# Substitutions in a minibinder against a MoaD/ThiS family protein

A phenylalanine sits in the tail of the target, just ahead of its closing Ser-Gly-Gly. That tail, together with nearby strands, loops and a short helical stretch, forms the binding site on this MoaD/ThiS family protein from a Spirochaetota bacterium. All structures and binding effects described here were computed, and none was measured at the bench.

Target sequence: MQDLIKVYIELCGLSGYFSGETRISIRVSRNLASAVQEIRDLLQEKQIKTPYIMYVNDIFVQKISLDEGCTVSKGDVFKIMPVFSGG

Starting binder sequence: SMLQEIANLLAEFERMLKDPKTTAGELKKIALKTYKKQVKYLKKEGDEALLNLLENTFAAYMGDAEKAPTKENFKNIYLFKDMMLFLIQMAAQ

Here is the predicted structure of the unmutated complex.
Amino acid sequence: MQDLIKVYIELCGLSGYFSGETRISIRVSRNLASAVQEIRDLLQEKQIKTPYIMYVNDIFVQKISLDEGCTVSKGDVFKIMPVFSGG
Amino acid sequence: SMLQEIANLLAEFERMLKDPKTTAGELKKIALKTYKKQVKYLKKEGDEALLNLLENTFAAYMGDAEKAPTKENFKNIYLFKDMMLFLIQMAAQ
Repeated sequence: MQDLIKVYIELCGLSGYFSGETRISIRVSRNLASAVQEIRDLLQEKQIKTPYIMYVNDIFVQKISLDEGCTVSKGDVFKIMPVFSGG
Repeated sequence: SMLQEIANLLAEFERMLKDPKTTAGELKKIALKTYKKQVKYLKKEGDEALLNLLENTFAAYMGDAEKAPTKENFKNIYLFKDMMLFLIQMAAQ
């Protein structure tokens, strides 16, 4: 049986996709790489098409070696920050 | 080097965010100083894609921080700039 872990998603300028909430909670897999993908899938389900950067506890996700089996802790914060490349 | 100067400015920016005595004016100053160094570096390197990303995204988040000069809004600027330094360093490899 897999235990799901309660985490928070902090939304920067994306609250309209989540009924005006700037911080929501969800339950994700314990494996960090899986959790990141589950959050990306949620954002895709909400049809968020703007490019964004994800941070896990203020660490830019690309700095984290997701293939090293890192785990999620209860209360971890996944911050979603839109970026703009002109146009 | 310019990259080391940018890294030093970001370390100072992070320290200032954690210091309860830091004012919003001081945070705006370090955010602008860091931005100007990153712009200068990217113009020198001719990296138009990263320069465009930097300028457009900084304008949006600095605009938010000017309307509401909170630690959270300046922290978002710091986080964006830290990601930009990572991308700049990867492009330099």

The 93-residue binder met the tail, including the target's Phe84, mainly through helix 3. Helix 4 lay across the strands and the target's Phe60.

## L79A

The binder's Leu79, in helix 4, packed against the target's Tyr55, Asp58, Lys79 and Met81, and its backbone hydrogen-bonded to Tyr55. With alanine there, the design scored below the starting binder. Ala79 kept the hydrogen bond and touched Tyr55 and Met81, but no longer reached Asp58 or Lys79. A methyl group probably filled too little of the space.

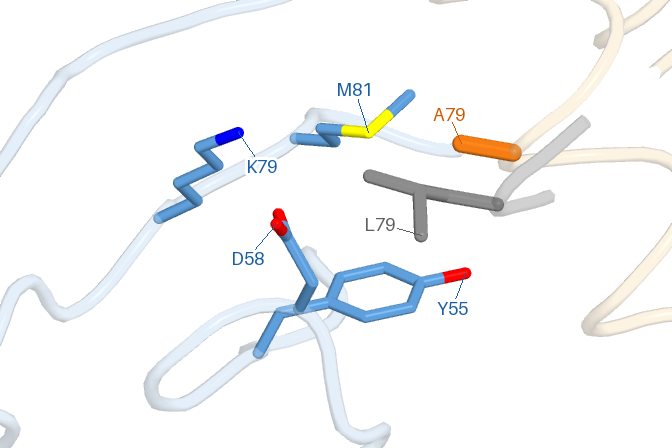
L79A beside the target's Tyr55, Asp58, Lys79 and Met81, with the old side chain gray, the new one orange and target residues blue. Only one of the repeated predictions is pictured each time, with dashes for its possible hydrogen bonds; the discussion ignores those that don't recur across predictions.

## Y61L and K75H

In helix 3, Tyr61 packed on the target's Met81 and hydrogen-bonded to the backbone of Pro82, while Lys75 in helix 4 formed a salt bridge with Asp58. The double substitution was predicted to bind more weakly. Leu61, lacking a hydroxyl, lost the hydrogen bond and only grazed Met81. His75 touched and hydrogen-bonded to Asp58, but the salt bridge was gone. Either loss could have been responsible.

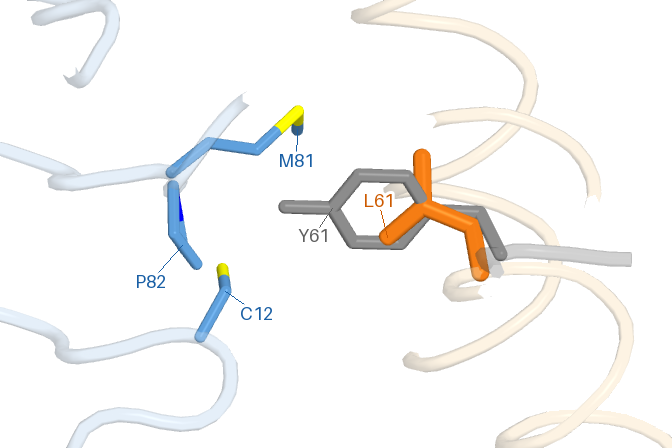
Y61L with the target's Cys12, Met81 and Pro82.

## E72Y

Glu72, in helix 4, formed a salt bridge with the target's Lys79. Tyrosine here was predicted to be strongly deleterious. No reliable binding pose emerged, so lost charge and added bulk both remain possible causes.

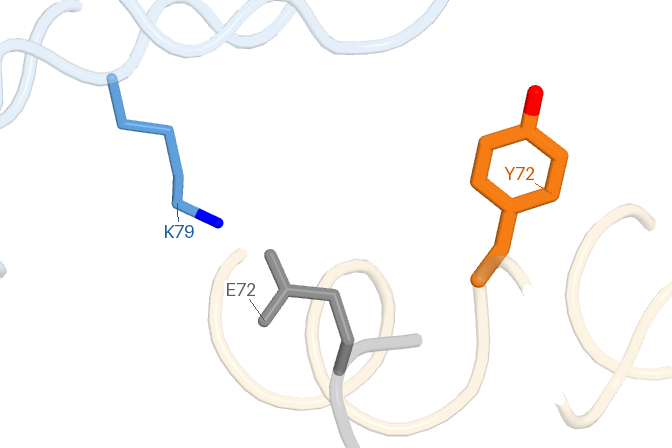
E72Y laid onto the earlier design's pose, beside the target's Lys79.

## D82K and M83Y

Further along helix 4, Asp82 paired with the target's Lys63, and Met83 packed on Ile53 and Phe60. Replacing both was predicted to be neutral, and neither substitution was kept. Lys82 gave up the salt bridge and merely brushed Phe60, while Tyr83 retained methionine's partners. The salt bridge may have been dispensable, or tyrosine may have offset its loss.

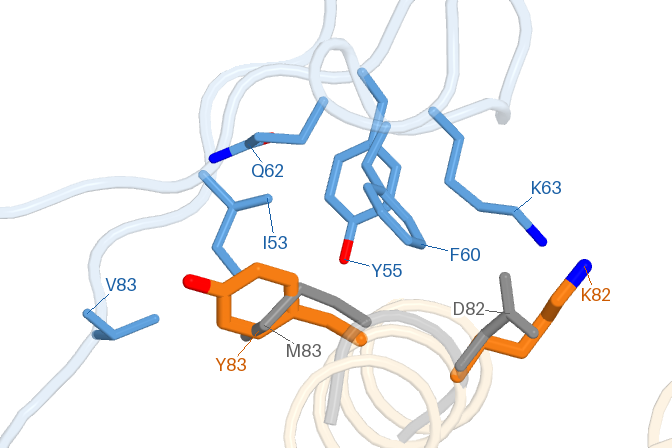
D82K and M83Y among the target's Ile53, Tyr55, Phe60, Gln62, Lys63 and Val83.

## L79V

Valine next replaced the binder's Leu79, which lay against Tyr55, Asp58, Lys79 and Met81. This design scored far below the starting binder and gave no dependable pose. Valine is shorter than leucine and branches at its beta carbon, which suits helices poorly. That may explain why it fared worse than the smaller but helix-friendly alanine.

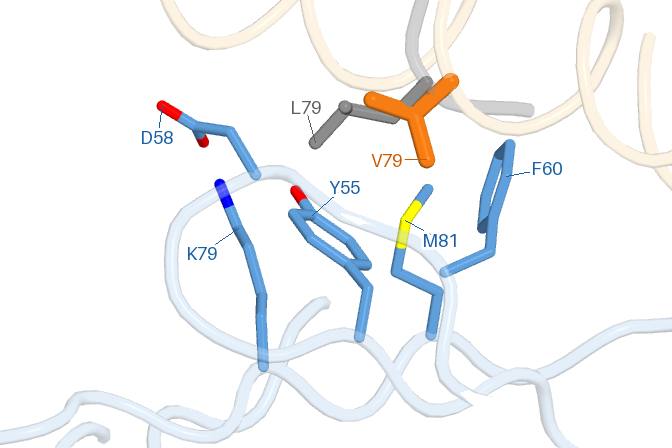
L79V with the target's Tyr55, Asp58, Phe60, Lys79 and Met81.

## F86Y

Phe86, in helix 4, rested on the target's Phe60, Gln62 and Lys63. Tyrosine scored about level with it and was not adopted. The ring kept the same partners, and the binder's Phe80 gained a backbone hydrogen bond to Tyr55. The hydroxyl apparently found room without adding much.

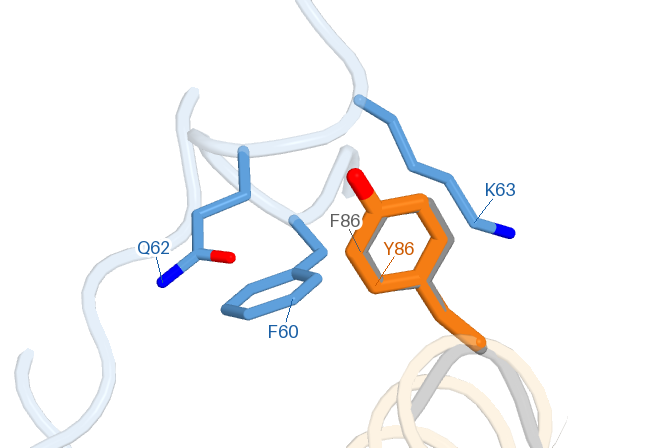
F86Y against the target's Phe60, Gln62 and Lys63.

## F80M

The binder's Phe80, also in helix 4, packed on Val83 in the target's tail. The methionine design was predicted to bind more weakly. Met80 lost Val83 and made only glancing contact with Tyr55 and Met81, suggesting that a broad, rigid ring covered this nonpolar patch better than a flexible chain.

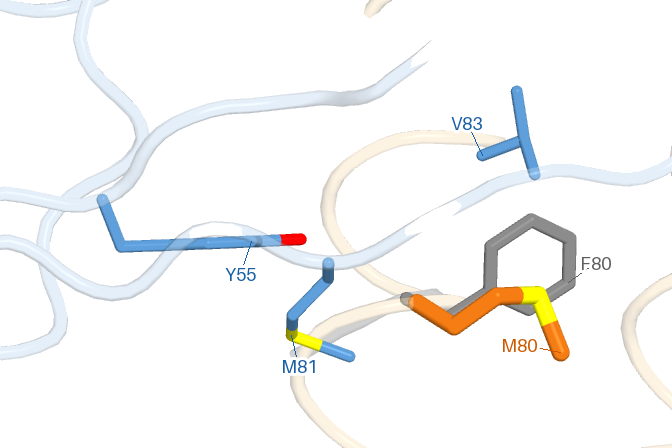
F80M near the target's Tyr55, Met81 and Val83.

## N76V

Asn76, in helix 4, hydrogen-bonded to the target's Lys79 and packed on Met81. Valine was predicted to be highly deleterious, and the complex could not be modelled with confidence. Its side chain cannot hydrogen-bond, and its branching may also have strained the helix.

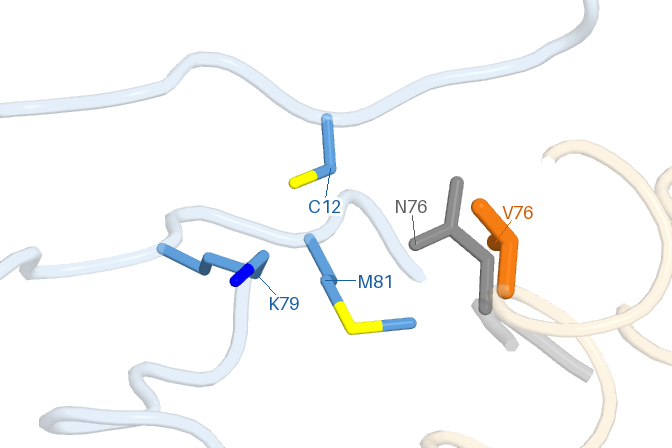
N76V with the target's Cys12, Lys79 and Met81.

## N52D and K81S

Asn52, in helix 3, only skimmed the target's Phe84 and Ser85, and Lys81 in helix 4 had no lasting target contact. Together the substitutions scored above the starting binder, giving a new best design so far, and both were carried forward. Asp52 packed on Ser85 and hydrogen-bonded to the backbone of Gly86, while Ser81 stayed clear of the target. A carboxylate accepts backbone hydrogen bonds well and may have steadied the tail, but neither substitution was tested alone.

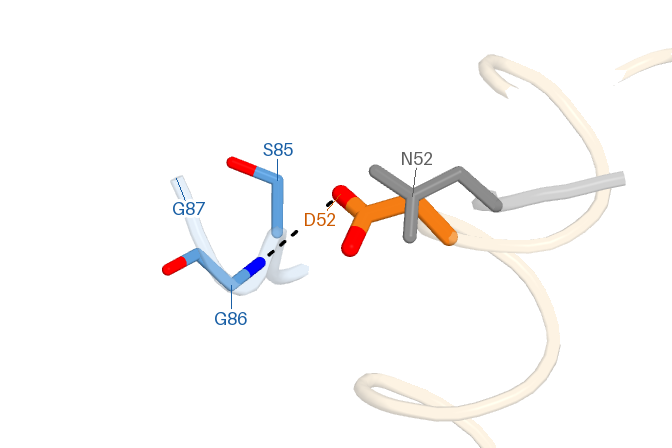
N52D beside the target's Ser85, Gly86 and Gly87.

## L79T and D82N

This design replaced both Leu79, with its packing around the target's Tyr55 and Met81, and Asp82, the partner of Lys63. It was predicted to bind much more weakly than the best design so far. Thr79 touched only Met81 and lost the backbone bond to Tyr55, which Asn82 scarcely reached. The salt bridges to Lys63 and Asp58 both disappeared. Threonine is beta-branched like valine, making it the likelier cause, though Asn82 may have contributed.

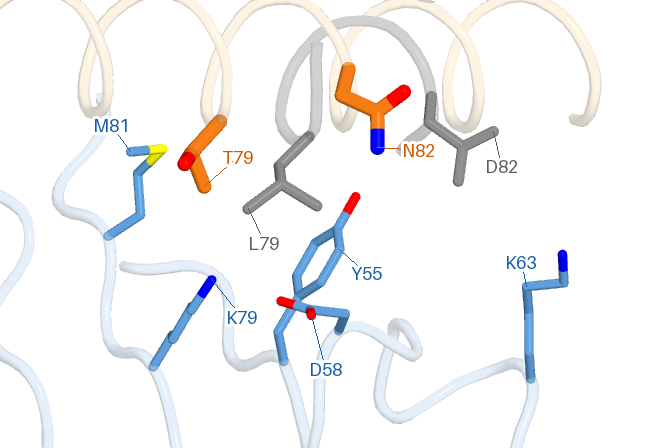
L79T and D82N with the target's Tyr55, Asp58, Lys63, Lys79 and Met81.

## N56A and M83Y

Asn56, in helix 3, lay on the target's Phe84 and Ser85, and Met83 on Ile53 and Phe60. The pair was predicted to be neutral and was set aside. Both new residues kept those partners, so these contacts seemed not to require the original side chains. Asp52 lost its hold on Ser85 and Gly86 without a net penalty, a reason for caution in crediting it with the earlier gain.

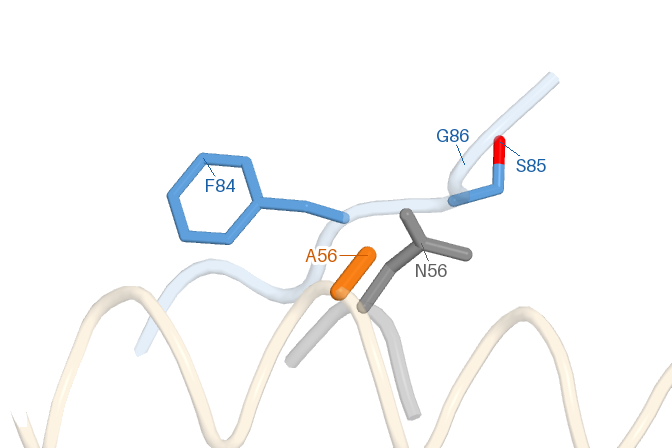
N56A by the target's Phe84, Ser85 and Gly86.

## E72I

In the best design so far, the binder's Glu72 lay near the target's like-charged Glu10 and Glu21 instead of pairing with Lys79. Isoleucine scored far below glutamate and left no trustworthy pose. Removing an apparent repulsion might have helped, so the contacts do not explain this result. As with tyrosine, a bulky, less polar residue may have suited these charged surroundings poorly.

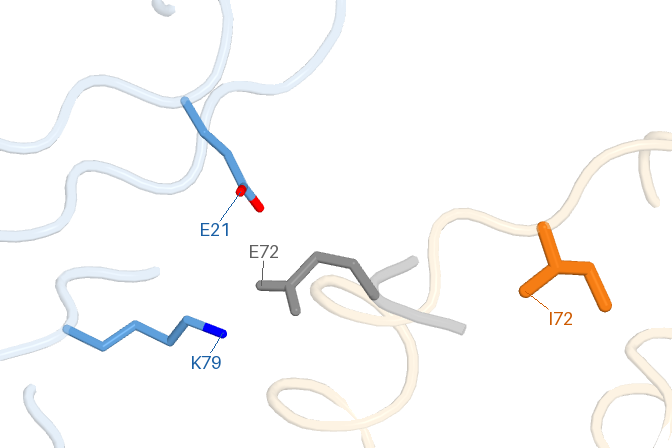
E72I superimposed on the earlier design's pose, with the target's Glu21 and Lys79.

## F86Y alongside Asp52 and Ser81

Phe86 still packed on the target's Phe60, Gln62 and Lys63 when tyrosine was tried in the updated binder. Predicted binding was essentially unchanged, and phenylalanine stayed. Tyr86 held Phe60 and Lys63 but not Gln62, suggesting that either ring could serve.

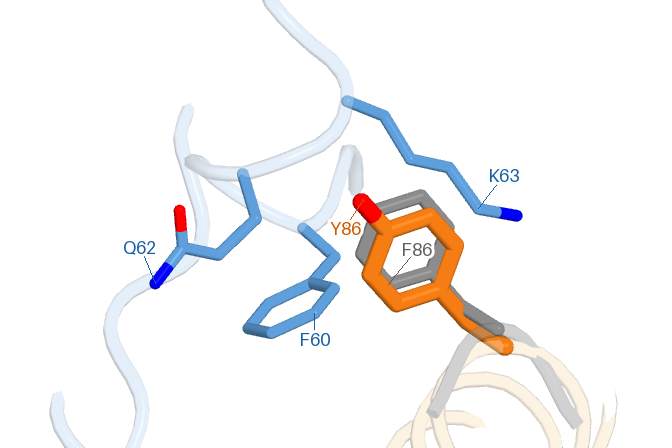
F86Y beside the target's Phe60, Gln62 and Lys63.

## T57F

Thr57, in helix 3, packed on the target's Val83 and Phe84 and hydrogen-bonded to the Phe84 backbone. With phenylalanine, the design was predicted to bind far more weakly, and its pose was uncertain. The large ring probably crowded the tail while removing the hydroxyl that held it.

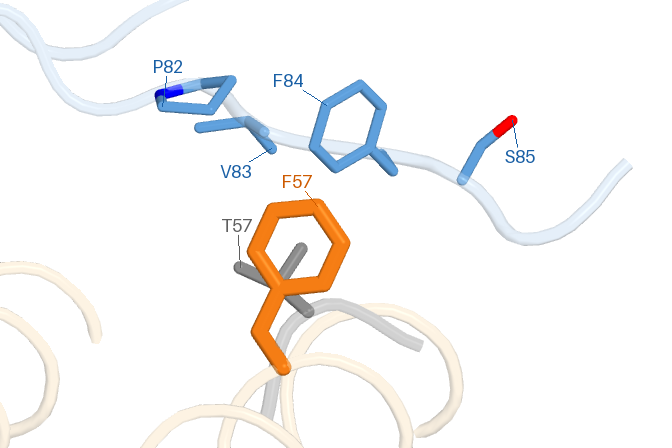
T57F with the target's Pro82, Val83, Phe84 and Ser85.

## M83A

Met83, which packed on the target's Ile53 and Phe60, was shortened to alanine. The substitution was predicted to be beneficial and joined the best design so far. Ala83 touched Tyr55 and Phe60, the binder's Leu87 reached Phe60, and the Phe80 backbone hydrogen-bonded to Tyr55. The small, helix-favoring residue may have let helix 4 settle more snugly. Size alone is an incomplete explanation, since tyrosine had been tolerated here in paired substitutions.

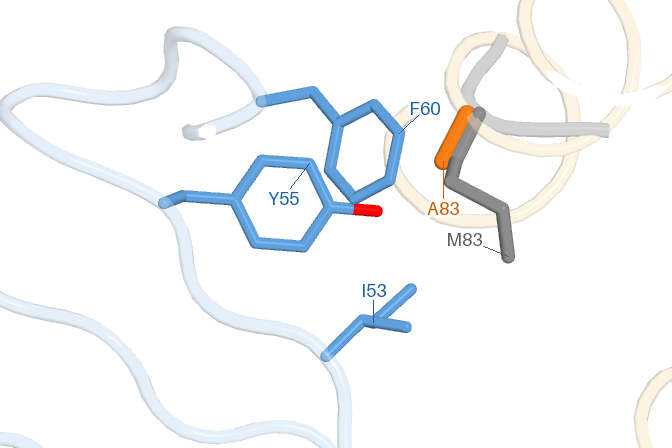
M83A with the target's Ile53, Tyr55 and Phe60.

## N76V and A83W

Asn76 engaged the target's Lys79 and Met81, while the new Ala83 sat against Tyr55 and Phe60. Replacing both scored far below the best design so far. Val76 packed on Cys12 and Met81 without bonding to Lys79. Trp83 reached Ile53, Phe60 and Val83, but the contacts gained by Phe80 and Leu87 vanished. N76V had already been strongly deleterious alone in the predictions, so tryptophan's share is unknown.

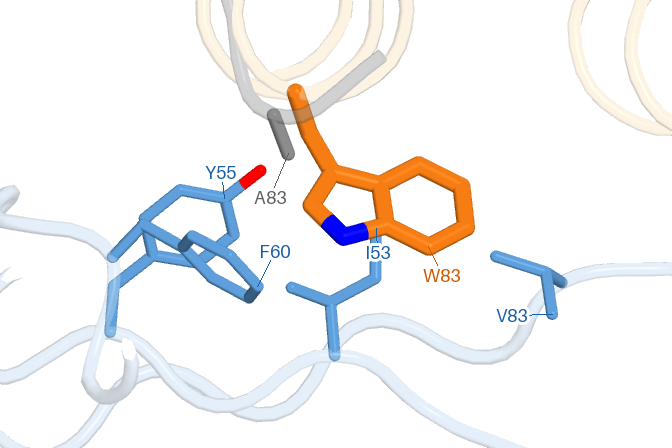
A83W among the target's Ile53, Tyr55, Phe60 and Val83.

## L53M

Leu53, in helix 3, packed on the target's Val83. Methionine was predicted to be neutral, and leucine was retained. Met53 made the same contact, consistent with a position that accepts either nonpolar chain.

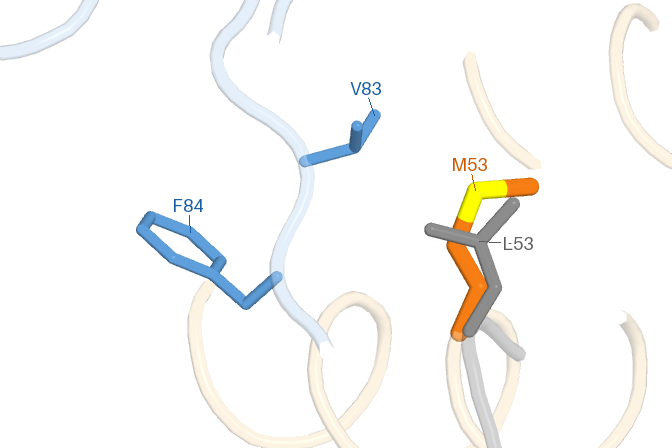
L53M near the target's Val83 and Phe84.

## The final design

The best design overall carried N52D, K81S and M83A. It scored far above the starting binder, with a confidently modelled interface. In that model the unchanged Tyr61 also reached the target's Cys12 and Leu14, and the binder's Asp64 engaged Leu14 and Ser15.

Final binder sequence: SMLQEIANLLAEFERMLKDPKTTAGELKKIALKTYKKQVKYLKKEGDEALLDLLENTFAAYMGDAEKAPTKENFKNIYLFSDAMLFLIQMAAQ

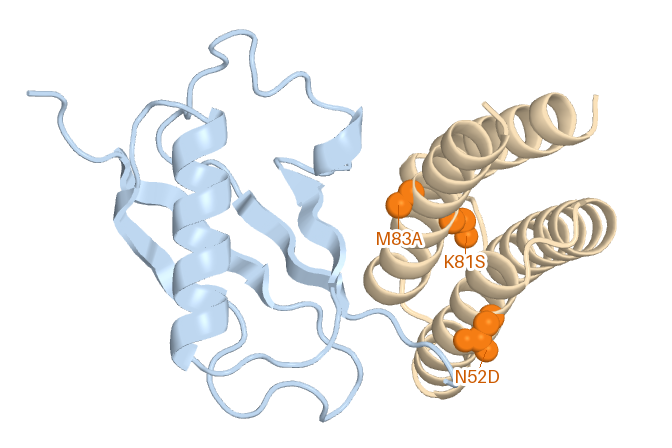
The final complex, with the target pale blue, the binder pale orange and side chains that differ from the start as orange spheres.

## What this target wants from a binder

Along the target's tail, the predictions favored a small hydroxyl-bearing residue at binder position 57, a nonpolar chain at 53 and phenylalanine at 80. Asp52 with Ser81, and Tyr61 with Lys75, were favored as pairs, without individual credit.

Across the strands and Phe60, they favored leucine at binder position 79, hydrogen-bonding asparagine at 76, glutamate at 72, alanine at 83 and either phenylalanine or tyrosine at 86. Positions 56 and 82 appeared more tolerant, though only in combinations.

The predictions argued against shortening Leu79, putting beta-branched residues at 76 or 79, placing a large ring at 57, or trading Glu72 for a bulky uncharged side chain.